**Scientist:** The target is a bacterial DUF3717 domain-containing protein.

Target sequence: MAATITREQITAALERCCNANPASGPGHKLHPDASRMADLFGVMLRHGRHAVELAAVEPDIQEAINRWAAD

Starting nanobody sequence: QVQLQESGGGLVQTGGSLRLSCKASGRTDNIIWMAWSRQAPGKQREFVASIIWIDDETYYSGSVKGRFTVSRDNAKETVYLQMNDLKPEDSAVYYCAAWITVYENGDTEPYLYWGRGTQVTVSS

The predicted pose of the binder on its target:
Amino acid sequence: MAATITREQITAALERCCNANPASGPGHKLHPDASRMADLFGVMLRHGRHAVELAAVEPDIQEAINRWAAD
Amino acid sequence: QVQLQESGGGLVQTGGSLRLSCKASGRTDNIIWMAWSRQAPGKQREFVASIIWIDDETYYSGSVKGRFTVSRDNAKETVYLQMNDLKPEDSAVYYCAAWITVYENGDTEPYLYWGRGTQVTVSS
């Protein structure tokens, strides 16, 4: 059933990752998982997309979203 | 560099309201979103609300939806959190966060900044 990833889902995962890792590495860069999710989020914002097909998402980005997903 | 300064916290009775402000200063050219999180003693920091800078789309945690409203002022790089119908469980230090992109070394780089926090205490 999880054929798409929505802005709401990726935002929730980003927020969970950022809240769990508030002291980001030197220079205030995002946690690596957050950086991967931010890449996808940026593409969605640029194209005005509120959802993307799961199959079109790079595997390491899918893995990052899964690690931080809320159930 | 970027600094975030929260203000507006304080002591309020159950059912009361407060409005928090967070001003971003420094290199704020490309804010992507700003958000509010909170942390009560002995608990993990938790998401409260966020606003996407390009289209003002907002997101809320379930515990505050309907009671809190996030908004922003384009001219001042400032985000607000209007907190209504406050409950003792809303007591926490509230932190402002900003996801900002900066052009460096031929590339656009994302950064996450946090404020120092402002205390909100809701009494019975």

All structures and binding effects here are a model's plausible guesses, not measurements.

The first edit is D55N, numbering sequentially along each chain. What happens to the binder's Asp55 salt bridge with target Arg7?

Colleague: The edit is predicted to weaken binding greatly, and no reliable pose emerges. Asparagine keeps the size but loses the charge, which suggests that the charge matters. The starting design remains the current lead.

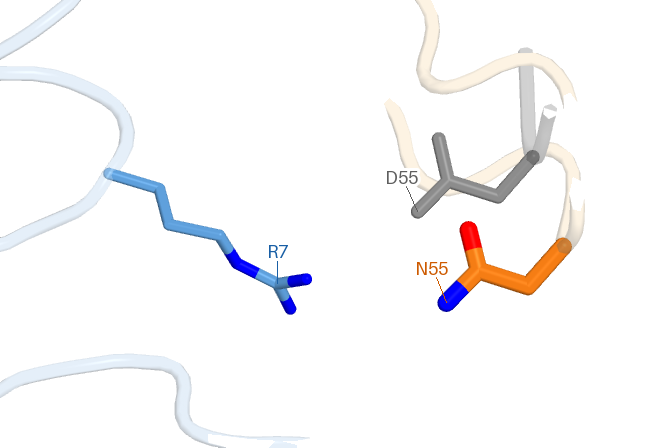
D55N beside target Arg7, with the old side chain gray, the new one orange and target residues blue. Only one of the repeated predictions is pictured each time, with dashes for its possible hydrogen bonds; the description keeps to bonds found in a majority of the models.

Scientist: What about I52M? The binder's Ile52 rests against target Phe41 and Leu45.

Colleague: Predicted binding is much weaker, with no dependable placement of the binder. A longer, more flexible methionine may fit this hydrophobic patch less well than branched isoleucine.

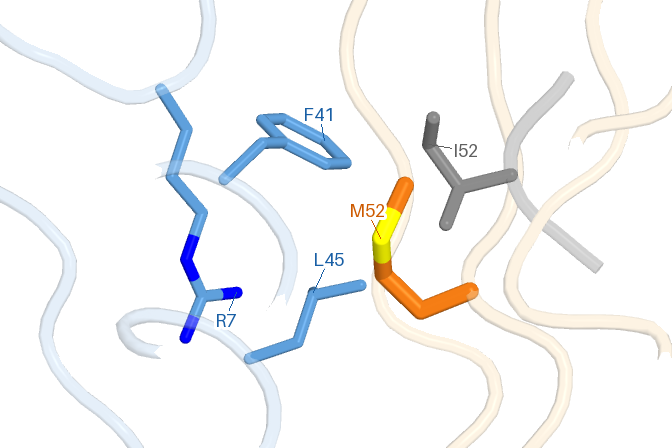
I52M with target Arg7, Phe41 and Leu45.

Scientist: Y111D+L112F changes CDR3. Binder Tyr111 lies along target Gly27, His28 and Lys29, while binder Leu112 touches target Cys18 and Leu30 and shares a backbone hydrogen bond with His28.

Colleague: The pair is predicted to weaken binding sharply, leaving the new contacts uncertain. Losing the tyrosine ring or crowding the leucine's site could each be responsible.

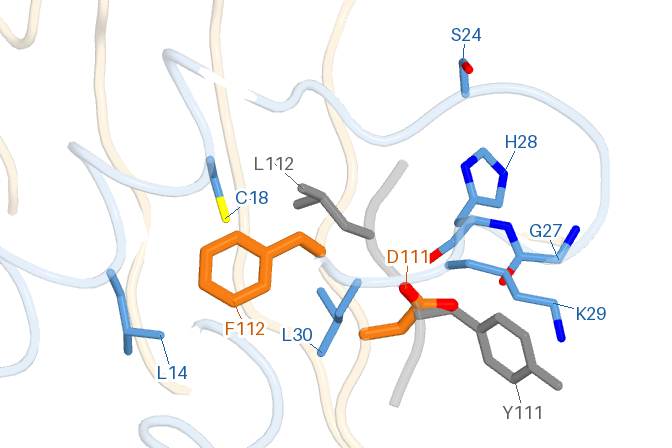
Y111D+L112F near target Cys18, Gly27, His28, Lys29 and Leu30.

Scientist: And E109Y+Y111S? It replaces the same tyrosine along with binder Glu109, which forms a salt bridge with target Lys29.

Colleague: Binding is expected to be far weaker, and the complex has no trustworthy arrangement. Both edits may loosen the hold on the same target loop, but this design cannot separate them.

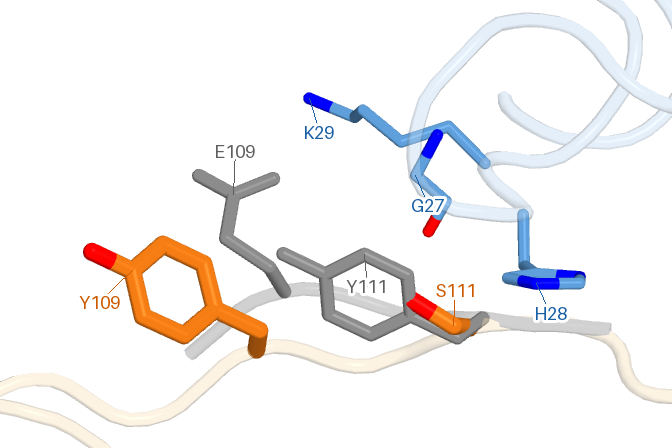
E109Y+Y111S laid onto the current lead's pose, with target Gly27, His28 and Lys29.

Scientist: How does W33P+I52V fare? Binder Trp33 in CDR1 only grazes target Glu15 and Phe41, and binder Ile52 sits on the Phe41 and Leu45 patch.

Colleague: It greatly weakens predicted binding, without a clear pose. Proline might distort the binder's backbone, and the shorter valine might cover less of the patch.

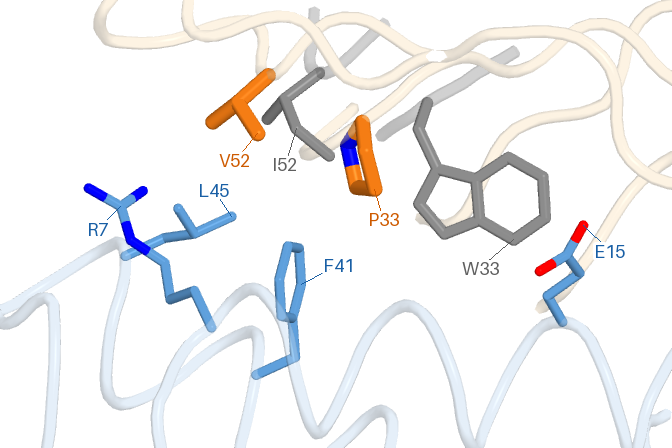
W33P+I52V with target Arg7, Glu15, Phe41 and Leu45.

Scientist: D55S+P110I replaces the aspartate paired with target Arg7 and the CDR3 proline touching target Leu30. What follows?

Colleague: A large weakening of binding is predicted, and the new contacts are unresolved. Given D55N, losing the charge could be enough, so the isoleucine's effect stays unknown.

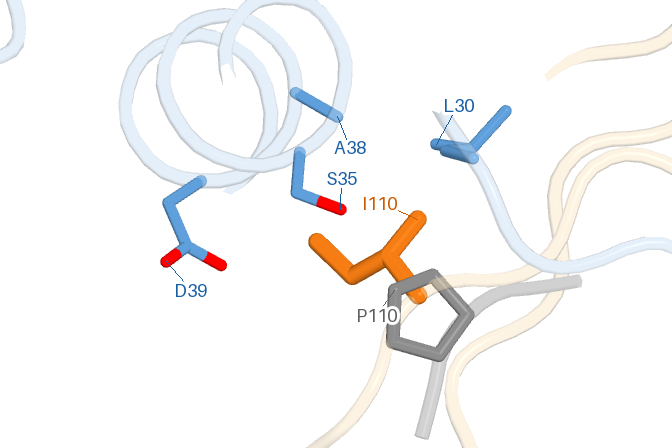
P110I with target Leu30, Ser35, Ala38 and Asp39.

Scientist: What does Y111S do alone, taking the ring away from target Gly27, His28 and Lys29?

Colleague: It is predicted to weaken binding severely, and the binder finds no convincing position. Serine probably offers the loop too little surface. This edit could also account for the result of E109Y+Y111S.

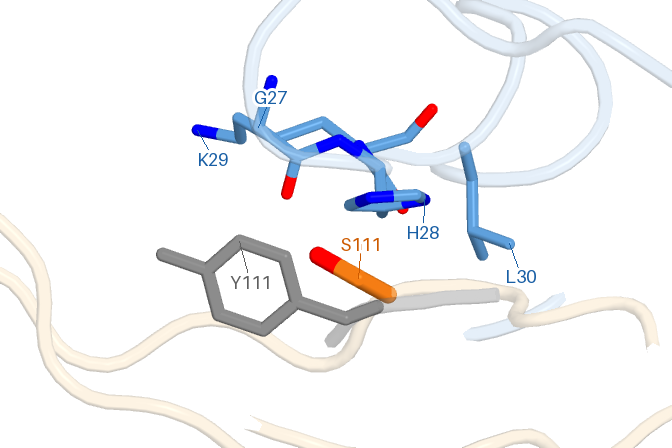
Y111S laid onto the current lead's pose, with target Gly27, His28, Lys29 and Leu30.

Scientist: Next is L112K+Y113L. Binder Leu112 meets target Cys18, Leu30 and the His28 backbone, and binder Tyr113 leans on His28.

Colleague: Predicted binding weakens, though less drastically. Lys112 forms a salt bridge with target Glu15 and keeps Cys18, but loses Leu30 and the backbone bond. Leu113 still touches His28.

Elsewhere, binder Ile32 gains target Phe41 and Leu45, and binder Trp33 gains target Thr11. Binder Ser50, Ile52 and Tyr59 lose target Glu15, Leu45 and Thr11, respectively. The gains apparently fail to offset the losses, though neither edit can be singled out.

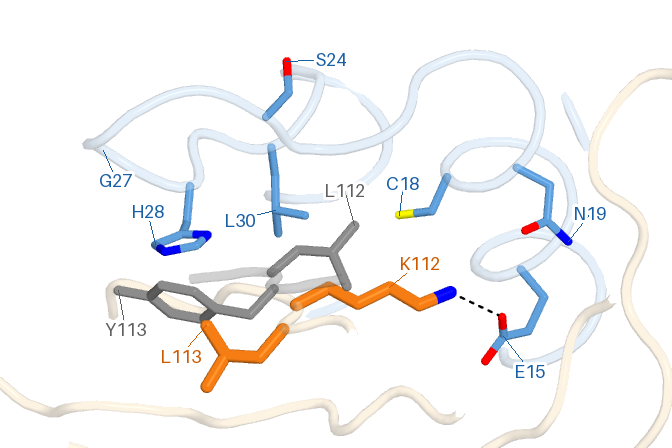
L112K+Y113L near target Glu15, Cys18, His28 and Leu30.

Scientist: And Y113I alone, at that same contact with target His28?

Colleague: Modelled binding is far weaker, with no pose firm enough to interpret. A flat aromatic ring may suit the histidine better than a branched aliphatic side chain.

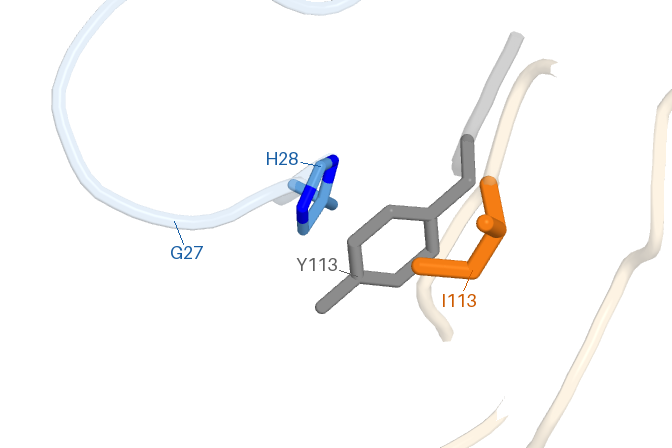
Y113I with target Gly27 and His28.

Scientist: D55Y+Y59Q alters CDR2, where Asp55 pairs with target Arg7 and Tyr59 lies against target Glu8 and Thr11. How does it compare?

Colleague: It is predicted to weaken binding greatly, and its placement is uncertain. That fits a need for charge at binder position 55, although losing the ring against the target helix may contribute.

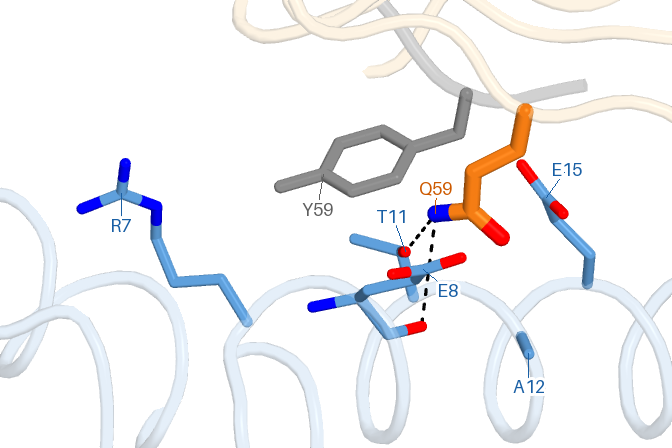
Y59Q with target Arg7, Glu8, Thr11, Ala12 and Glu15.

Scientist: What about Y113N, putting a small polar residue where the tyrosine meets target His28?

Colleague: This weakens predicted binding, but less than Y113I does. Asn113 makes no lasting target contact. Binder Trp33 picks up target Thr11 and Leu14, while binder Ser50, Ile52 and Tyr59 lose the same contacts as in L112K+Y113L. The missing ring is a plausible cause, but the contacts don't explain why isoleucine fares worse.

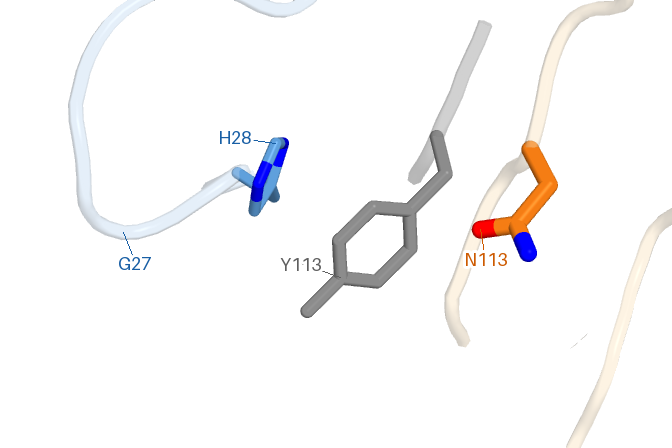
Y113N with target Gly27 and His28.

Scientist: I54N+Y111D changes binder Ile54, which brushes target Leu45, and the tyrosine on the target's Gly27 to Lys29 stretch.

Colleague: Much weaker binding is predicted, with no reliable geometry. Every replacement of Tyr111 so far comes with a large loss, so this says little about Ile54.

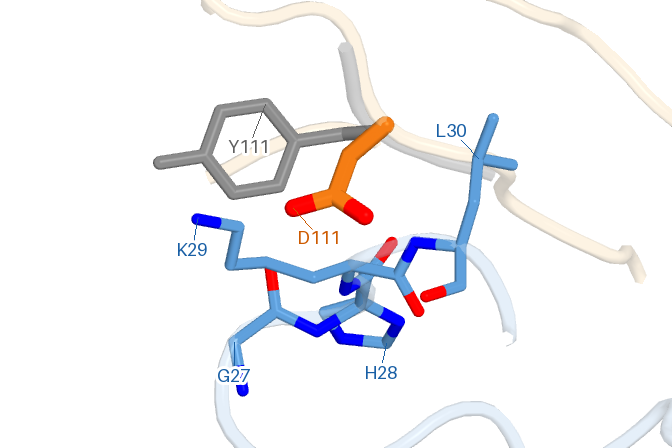
Y111D laid onto the current lead's pose, with target Gly27, His28, Lys29 and Leu30.

Scientist: And W33R+Y59N? The tryptophan lightly touches target Glu15 and Phe41, and the tyrosine covers target Glu8 and Thr11.

Colleague: Together they are expected to weaken binding sharply, and the pose is unresolved. Losing the tyrosine's packing or fitting a long, charged arginine into the interface could be costly. The starting design is still the current lead.

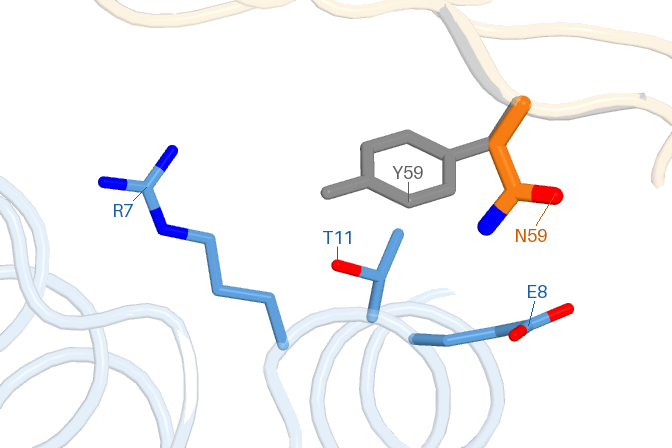
Y59N laid onto the current lead's pose, with target Arg7, Glu8 and Thr11.

Scientist: How about W99L+P110H in CDR3? Binder Trp99 rests on target Ala38 and Phe41, and binder Pro110 on target Leu30.

Colleague: This design is predicted to strengthen binding and becomes the current lead. Leu99 contacts target Leu30, while His110 reaches target Leu30, Ser35, Ala38 and Asp39, forming a hydrogen bond with Asp39. Binder Ile32 also gains target Phe41, and binder Trp33 gains target Leu14.

The smaller leucine may make room for histidine to combine packing with a polar bond to the helix. Neither edit appears alone, so the credit belongs to the pair.

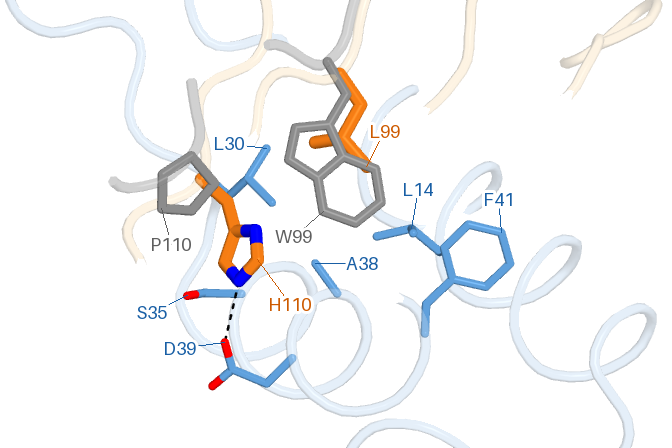
W99L+P110H near target Leu30, Ser35, Ala38, Asp39 and Phe41.

Scientist: On that background, what does W33N do? Binder Trp33 now sits against target Leu14, Glu15 and Phe41.

Colleague: Predicted binding strengthens, and the edit joins the current lead. Asn33 forms a hydrogen bond with target Glu15, while binder Ser50 loses its own bond to that residue. A compact amide may suit the glutamate better than a bulky ring. The earlier proline and arginine came with other edits, so they offer no clean comparison.

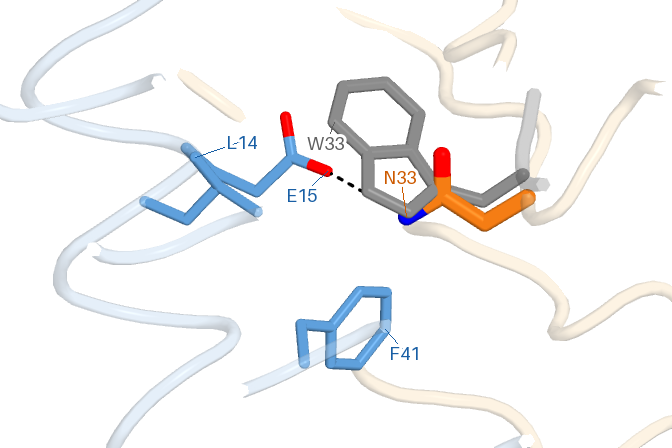
W33N with target Leu14, Glu15 and Phe41.

Scientist: What about T101E? Binder Thr101 in CDR3 has no consistent contact with the target.

Colleague: Stronger binding is predicted, so this edit is carried forward too. Glu101 only skims target Gly42 and Arg46. Binder His110 gains a hydrogen bond to the backbone of target Ala38 and loses its contact with Ser35. Attraction to Arg46 might help, but no salt bridge appears, so the explanation is tentative.

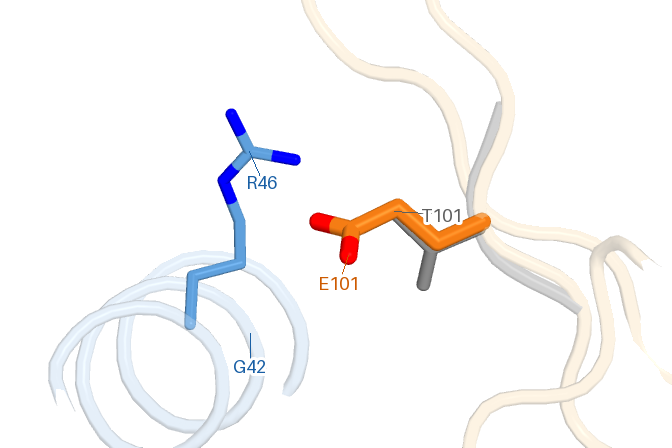
T101E with target Gly42 and Arg46.

Scientist: And V102T next door, where the binder's valine also lacks a stable target contact?

Colleague: Predicted binding is essentially unchanged, and the current lead stays. Threonine makes no lasting contact either, so the added hydroxyl probably has little to act on.

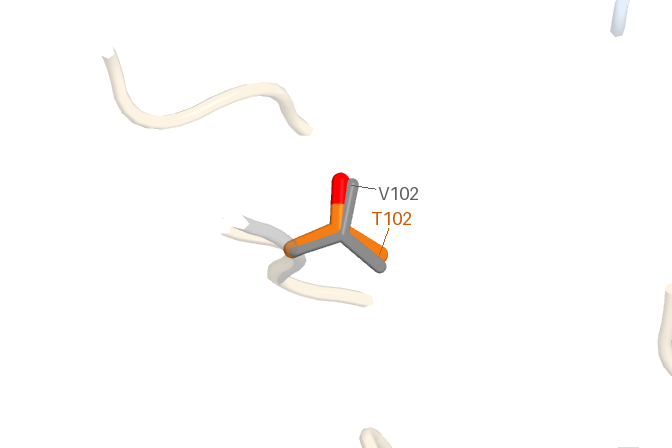
V102T, with no target residue close enough to be drawn.

Scientist: L112R replaces the binder leucine that touches target Cys18 and Leu30 and bonds through its backbone to His28. What happens?

Colleague: Binding is expected to stay about the same, so the edit is not kept. Arg112 forms a salt bridge with target Glu15 and retains Cys18 and the His28 bonds, but loses Leu30. Binder Phe47 gains target Thr11, while binder Asn33 loses its bond to Glu15. The glutamate seems to trade one partner for another, with no net benefit.

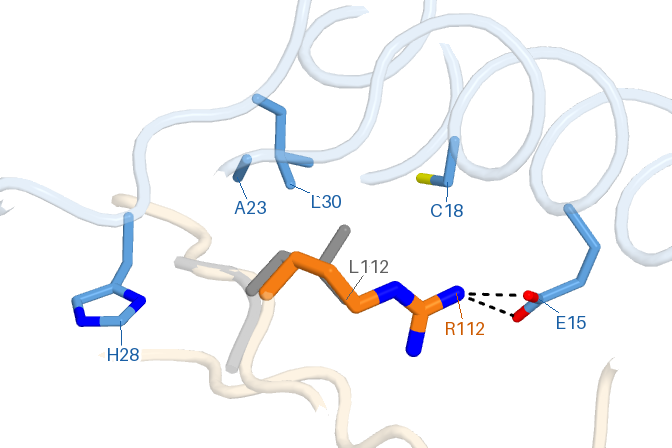
L112R with target Glu15, Cys18, Ala23, His28 and Leu30.

Scientist: Which design comes out best overall?

Colleague: The one carrying W33N+W99L+T101E+P110H. It is predicted to bind far more strongly than the start, with a confidently modelled interface.

Final sequence: QVQLQESGGGLVQTGGSLRLSCKASGRTDNIINMAWSRQAPGKQREFVASIIWIDDETYYSGSVKGRFTVSRDNAKETVYLQMNDLKPEDSAVYYCAALIEVYENGDTEHYLYWGRGTQVTVSS

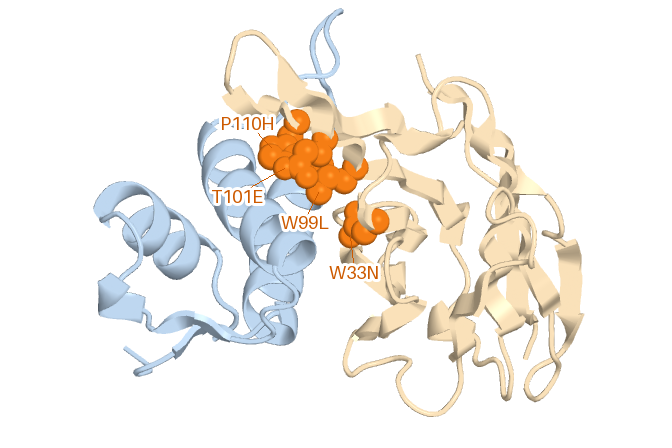
The whole final complex, with the target pale blue, the binder pale orange and side chains that differ from the start as orange spheres.

Scientist: So what does this target want from a binder?

Colleague: The predictions favor acidic residues facing target Arg7, supplied by binder Asp55 and Glu57, with binder Tyr59 along the same helix. The target's Phe41 and Leu45 patch suits branched hydrophobic side chains, here binder Ile32 and Ile52. Around target His28, they favor the rings of binder Tyr111 and Tyr113, with backbone bonds from position 112, where leucine and arginine do about equally well. The binder's framework also takes part, with Ser37 and Arg45 at target Asn19, Phe47 at target Glu15 and Trp114 at target Pro22, though no edit tests these.

The predicted gains come from a small hydrogen-bonding side chain at binder position 33 facing target Glu15, the Leu99 and His110 pair spanning target Leu30, Ala38, Asp39 and Phe41, and a glutamate at 101 near target Arg46. The predictions argue against neutralizing binder Asp55, putting methionine at 52 or removing either ring at 111 or 113. They also caution against counting a new salt bridge as a gain when it displaces existing contacts.